# Tuning a minibinder against a Bradyrhizobium DUF4231 protein

The target is a DUF4231 domain-containing protein from Bradyrhizobium.

Target sequence: MADGQSCDTGAEFVARTLSDALRWSRNGQKLWSFANHGSTVCVVVFSATAAVLSQTNASILNQDPKTLATVLSLCVTILSTVQSKLGFERKWVANRMTHSALNRLLIDEKTGADVQDIKEKLKTILDAHDRAVAATGG

Starting minibinder sequence: SPMVDYIRELLKQLVAKARAIRKSDDHDGPIFIINIALGLLRIALFVFDQGPPSEPLEEVIELTKEAMEEIEEILEKAKEKKAAAENN

Every structure and outcome here is a computed prediction, and none rests on a binding measurement.

## Round 1: I33L

I33L scores far below the starting design, which remains the template, the best design so far and the one that receives the next mutations. In the template, Ile33 on the binder's second helix rests against the target's Phe34 and His37. With leucine there, the binder cannot be placed reliably on the target. The two side chains are the same size but branch at different carbons, so the fit against these rings appears sensitive to shape, at least in this sequence.

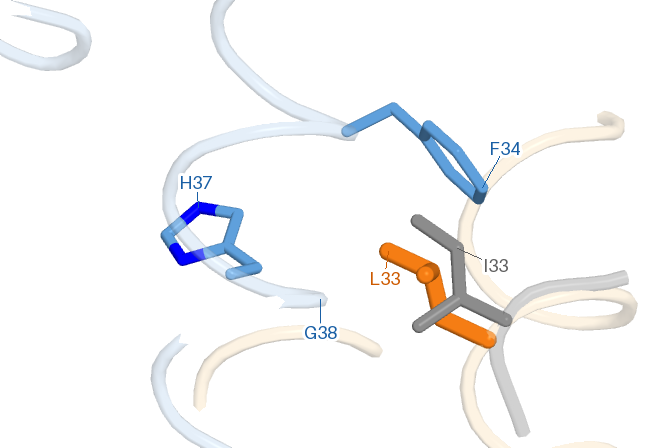
I33L beside target Phe34, His37 and Gly38, with the old side chain in gray, the new one in orange and the target's residues in blue. Each close-up shows one of several predicted models, with close polar atoms joined by dashes; the text goes by what most predictions agree on, which may be fewer bonds.

## Round 2: L14V+P52L

Together, L14V+P52L are expected to hurt badly, and both are dropped. Leu14, on the binder's first helix, lies against target Val41 and Val44, while Pro52, in a binder loop, meets target Ala58. The variant has no dependable binding arrangement. Valine shortens the reach of position 14 and replacing proline loosens a loop, so either could contribute.

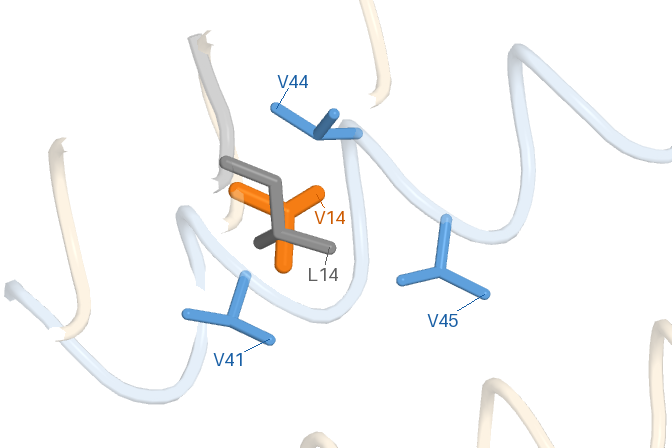
L14V with target Val41, Val44 and Val45.

## Round 3: M3V+D25N

The M3V+D25N variant falls far below the template and is set aside. Binder Met3, early in the first helix, reaches target Val52 and Gln55, whereas the loop residue Asp25 has no lasting contact with the target. The mutated complex is too uncertain to interpret. Valine is the likelier cause, being shorter than methionine and less suited to a helix, but the lost charge at position 25 may also matter.

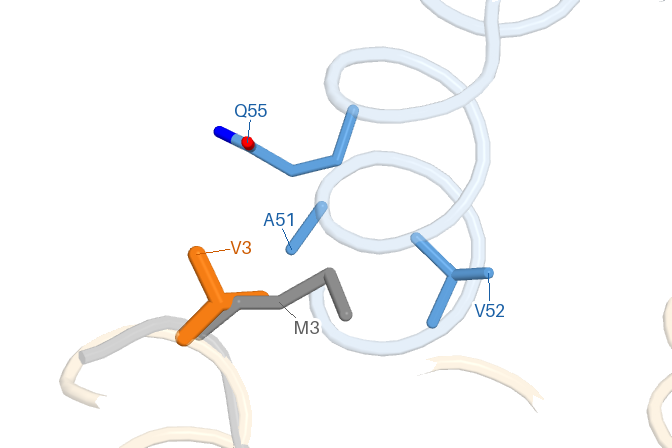
M3V, superimposed on the template's pose, with target Ala51, Val52 and Gln55.

## Round 4: K17Y+D28Q+I33L

Combining K17Y+D28Q+I33L is expected to hurt severely, so the template stands. Its Lys17, on the first helix, hydrogen-bonds to target His37 and lies along that residue and Thr40. Binder Asp28 makes no steady contact, and Ile33 touches target Phe34 and His37. No trustworthy complex emerges for the variant. Since I33L alone does similar damage, this round says little about the other two mutations.

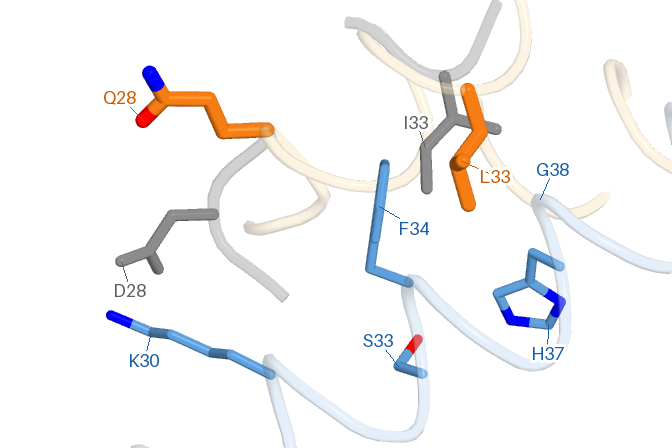
I33L and D28Q, overlaid on the template's pose, with target Lys30, Ser33, Phe34, His37 and Gly38.

## Round 5: L14V

On its own, L14V scores far below the template and is rejected. Binder Leu14 covers target Val41 and Val44, and with valine in its place the binder has no well-defined position. This mutation is therefore enough to account for round 2, leaving the effect of P52L unknown. Valine is still hydrophobic, but it probably either falls short of the target's valines or weakens the binder's helix.

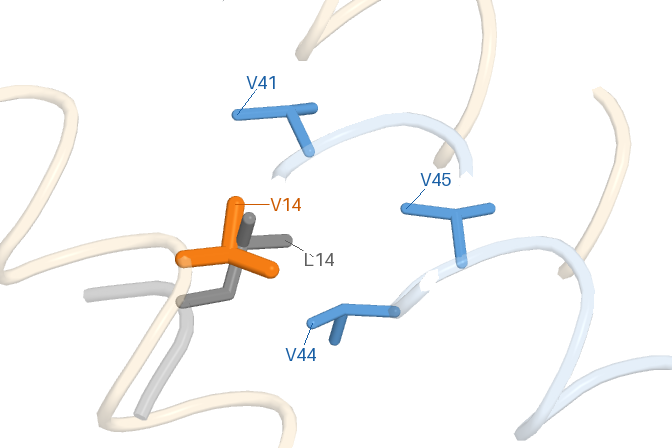
The L14V site and target Val41, Val44 and Val45.

## Round 6: I7M+F48M

I7M+F48M is expected to hurt a great deal, and neither mutation is kept. Binder Ile7, on the first helix, sits over target Ala48, and Phe48, on the second, leans on target Thr49 and Val52. The variant's placement is unreliable. Methionine preserves hydrophobicity but is more flexible than either original residue, so the pair may soften a surface that needs a definite shape.

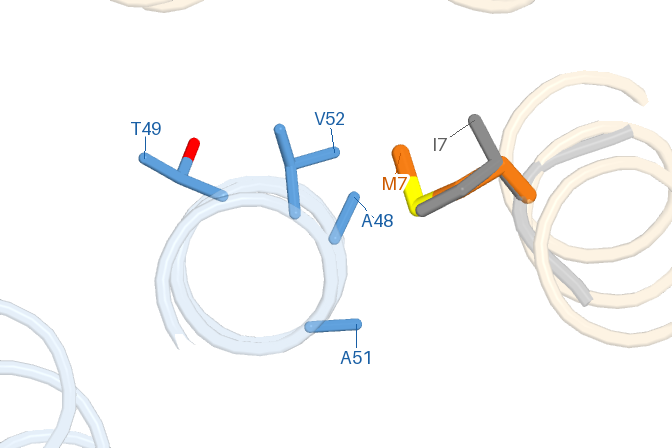
I7M, laid over the template's pose, with target Ala48, Thr49, Ala51 and Val52.

## Round 7: I7L

With I7L alone, the design scores far below the template, which is again unchanged. Binder Ile7 contacts target Ala48, but the leucine variant gives no credible complex for comparison. A small alanine lets a partner helix come close, and isoleucine may fill that shallow space especially well. This would also fit round 6, although the second mutation there clouds the comparison.

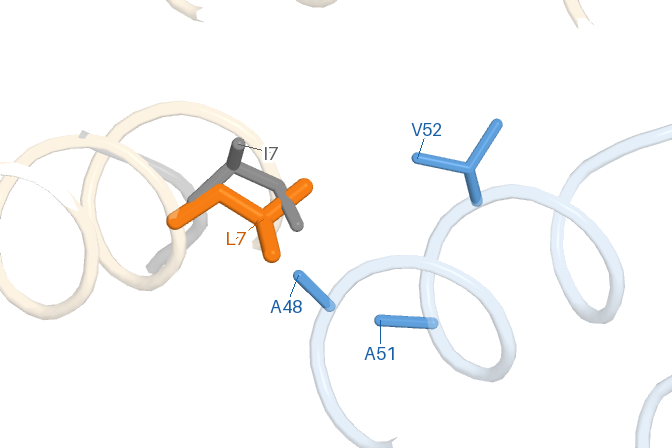
I7L, placed on the template's pose, with target Ala48, Ala51 and Val52.

## Round 8: S24E+V47I

The S24E+V47I variant scores far above the template and replaces it. In the loop between the binder's first two helices, Ser24 has no stable partner on the target, whereas Glu24 hydrogen-bonds to target Ser33 and His37. On the second helix, Val47 only grazes target Leu53, Ile60 and Leu61, while Ile47 settles against Thr49, Leu53 and Ile60. Elsewhere, binder Ile36 loses its contact with target Phe34.

Both mutations add reach with suitable chemistry: glutamate carries hydrogen-bond acceptors to polar side chains, and isoleucine extends an extra carbon toward a mostly hydrophobic patch. Either or both could produce the gain.

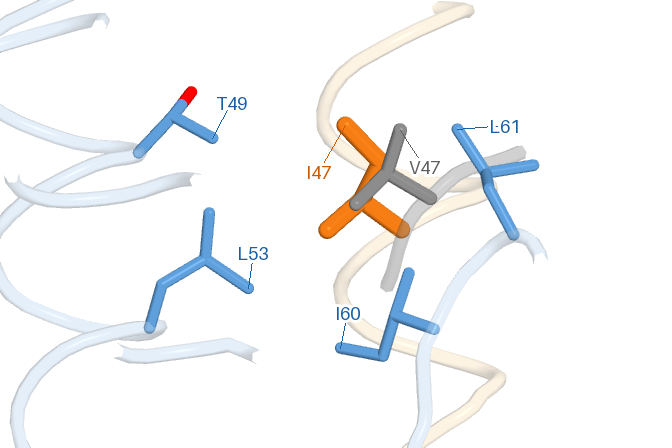
V47I with target Thr49, Leu53, Ile60 and Leu61.

## Round 9: L10I+K17H+E24S

L10I+K17H+E24S is expected to hurt heavily relative to the new template and is discarded. Binder Leu10, on the first helix, nestles among target Val44, Ser47 and Ala48. Binder Lys17 hydrogen-bonds to target His37, and Glu24 to both Ser33 and His37. The variant finds no convincing position. Returning to serine presumably gives up the loop's hydrogen bonds, but the starting design docks with Ser24, so the altered shapes at positions 10 and 17 are also suspect.

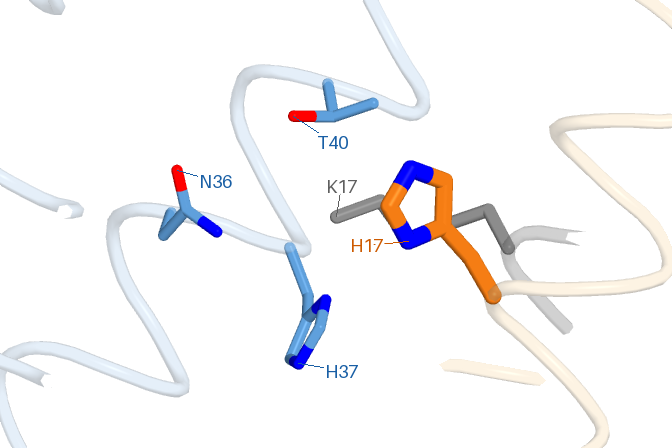
K17H with target Asn36, His37 and Thr40.

## Round 10: L14F+D26W

The pair L14F+D26W scores far below the template and goes no further. Binder Leu14 fits against target Val41 and Val44, and the loop residue Asp26 just brushes target Lys30. With the aromatic replacements, the predicted complex becomes unreliable. Phenylalanine may be too bulky for the space by the valines, while tryptophan adds bulk and removes a negative charge near a lysine. The two effects cannot be separated.

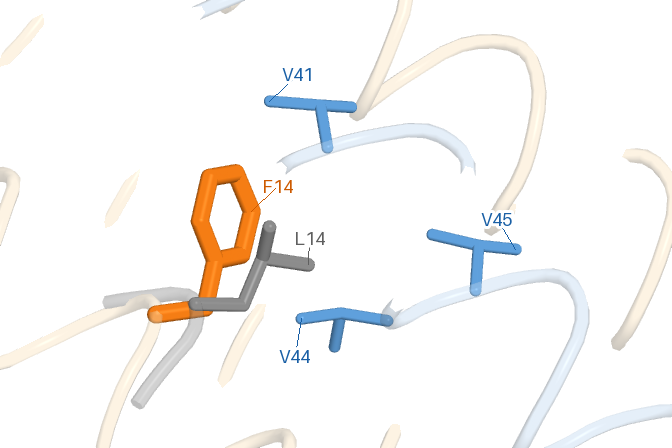
L14F, superimposed on the template's pose, with target Val41, Val44 and Val45.

## Round 11: L10Q+I21E

Introducing L10Q+I21E is expected to hurt greatly, so the template is retained. On its first helix, Leu10 meets target Val44, Ser47 and Ala48, and Ile21 rests on target His37. The new contacts cannot be read with confidence. Both mutations put polar groups where hydrocarbon touches the target, and burying such groups without hydrogen-bond partners is a plausible cost.

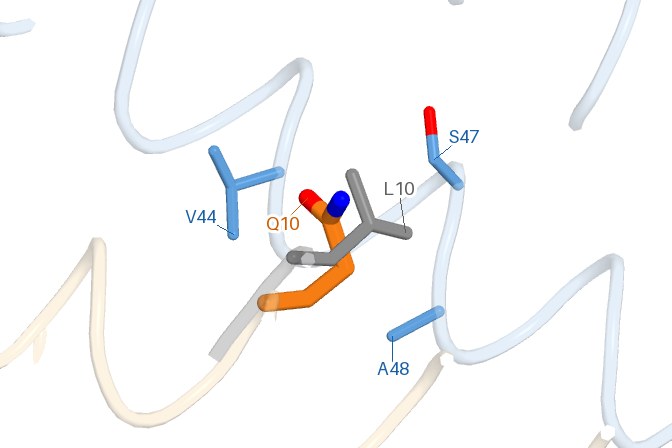
L10Q with target Val44, Ser47 and Ala48.

## Round 12: L14Q+I21M

L14Q+I21M lands far below the template and is not adopted. The contacts at stake are binder Leu14 with target Val41 and Val44, and binder Ile21 with target His37. Once mutated, the binder has no clear docking position. The valine side chains offer glutamine's amide nothing to bond with, which makes L14Q a likely cause, though Met21 may share the blame.

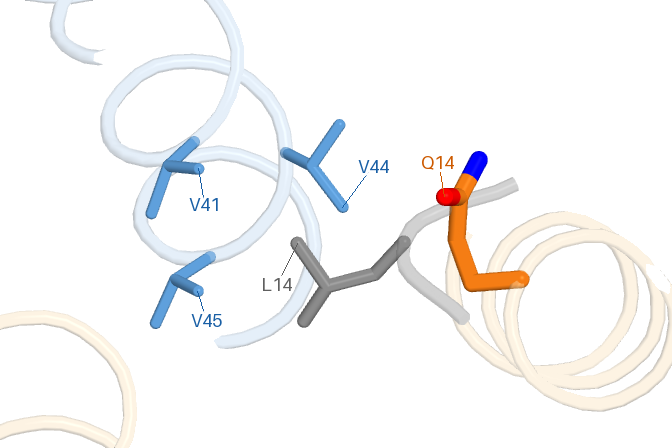
L14Q, overlaid on the template's pose, with target Val41, Val44 and Val45.

## Round 13: L10Y

The single mutation L10Y is expected to hurt sharply, and Leu10 stays. Its target partners, Val44, Ser47 and Ala48, all have small side chains, suggesting that the helices approach closely here. The tyrosine variant yields no reliable complex, perhaps because a long, rigid ring cannot fit without pushing them apart.

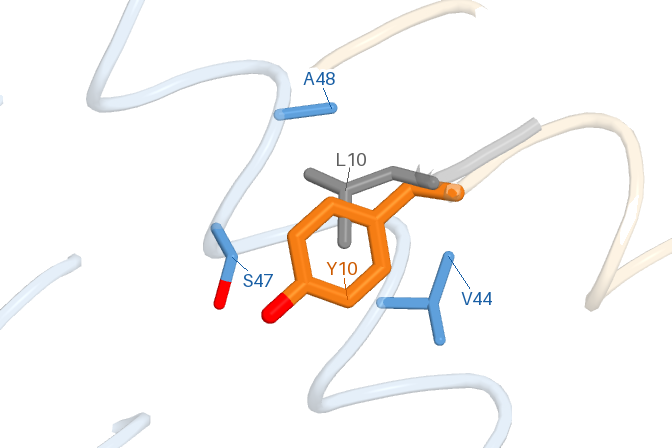
L10Y with target Val44, Ser47 and Ala48.

## Round 14: K17E

K17E scores above the template and is carried forward. Like lysine, binder Glu17 hydrogen-bonds to target His37 and touches Thr40, although it no longer lies against the histidine. These contacts alone do not explain the gain. Histidine can donate or accept a hydrogen bond, so one possibility is that His37 and its surroundings suit a negatively charged acceptor better than a positively charged donor.

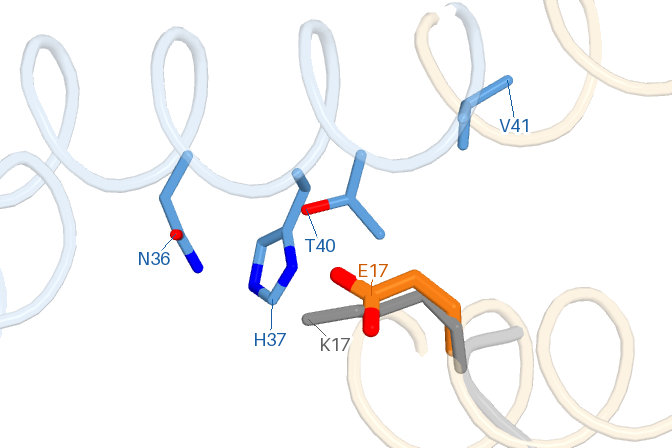
K17E with target Asn36, His37, Thr40 and Val41.

## Round 15: I33L+I36M+G51L

Combining I33L+I36M+G51L is expected to help, and this variant becomes the template. On the binder's second helix, Leu33 keeps the contact with target Phe34 but gives up His37. Nearby, Ile36 has no steady target contact, whereas Met36 reaches Gly38, Val41 and Cys42. In the following loop, Gly51 only skims target Ile60, while Leu51 engages Leu53, Thr56 and Ile60.

Other contacts shift too. Binder Ile7 gains target Val52, binder Ala37 loses target Val41, and binder Ile47 parts from target Thr49 and Ile60.

The added hydrophobic coverage at positions 36 and 51 plausibly drives the gain, though no mutation is isolated. I33L, so damaging in round 1, may simply be tolerated now that the interface has more support.

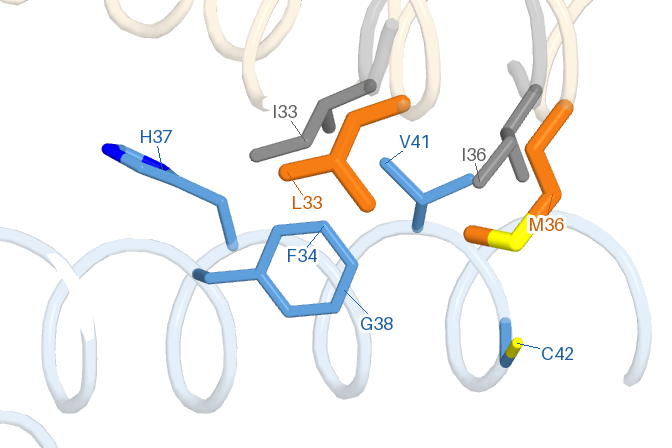
I33L and I36M with target Phe34, His37, Gly38, Val41 and Cys42.

## Round 16: E17R+E24A+L33I

The E17R+E24A+L33I variant scores below the template and is dropped. Binder Arg17 preserves the hydrogen bond to target His37 and the contact with Thr40, and Ile33 regains His37 alongside Phe34. Ala24, however, loses glutamate's hydrogen bonds to target Ser33 and His37, as well as its packing against His37 and Trp92. Binder Ala37 recovers target Val41, but Ile7, Gln13 and Leu14 lose target Val52, Val44 and Val45, respectively.

Losing the loop's anchor is the most visible explanation. Restoring a positive charge at position 17 may add to the cost, in keeping with round 14.

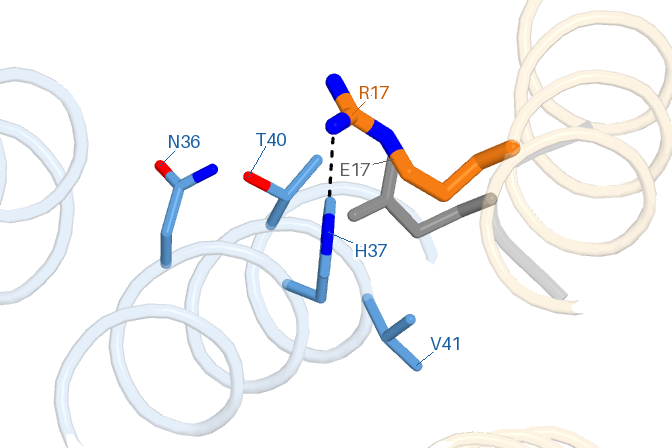
E17R with target Asn36, His37, Thr40 and Val41.

## Round 17: E17N+E24V

E17N+E24V is expected to hurt, so the template keeps both glutamates. Binder Asn17 touches target His37 and Thr40, with its hydrogen bond now going to the histidine's backbone. Val24 makes only glancing contact with target Ser33 and Trp92, and its side chain cannot form glutamate's hydrogen bonds. Binder Met3 and Ala37 pick up target Ala51 and Val41, respectively, while Ile7 and Gln13 lose target Val52 and Val44. The result again suggests that acidic residues suit the area around His37, without showing which position matters more.

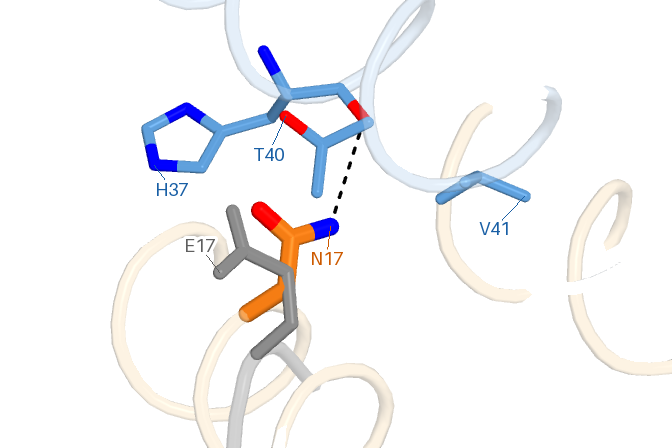
E17N with target His37, Thr40 and Val41.

## The final design and what the target wants

The best design is the template from round 15. It carries K17E+S24E+I33L+I36M+V47I+G51L, scores far above the starting design and has a confidently predicted interface.

Final sequence: SPMVDYIRELLKQLVAEARAIRKEDDHDGPIFLINMALGLLRIALFIFDQLPPSEPLEEVIELTKEAMEEIEEILEKAKEKKAAAENN

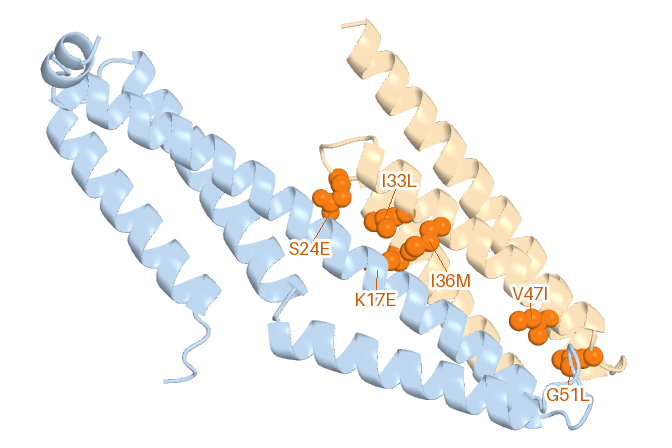
The whole final complex, with the target in pale blue, the binder in pale orange and the side chains that differ from the start as orange spheres.

The predictions favor a closely fitted hydrophobic face along the target's helical stretch from Val41 to Val52. On the binder's first helix, Ile7, Leu10 and Leu14 carry that face, with Met3 at its end. Each of the three has a single substitution that is predicted to hurt greatly, so size and branching appear to matter as well as hydrophobicity.

Around target Ser33 and His37, the predictions favor long acidic side chains at binder positions 17 and 24. The evidence for Glu17 comes from a single mutation, while that for Glu24 comes from combinations and its modelled hydrogen bonds. The higher-scoring combinations also extend the nonpolar surface, with binder Met36 over target Gly38, Val41 and Cys42, and binder Ile47 and Leu51 by target Leu53. Binder position 33 holds a branched hydrophobic residue against target Phe34, with leucine tolerated only in the more extensively mutated design.

The predictions argue against leucine at binder position 7, tyrosine at 10 and valine at 14. Less directly, they disfavor glutamine at 10 or 14, phenylalanine at 14 and short side chains at 24. They favor preserving the fit of the first helix's hydrophobic face while adding reach at positions that fall just short of the target.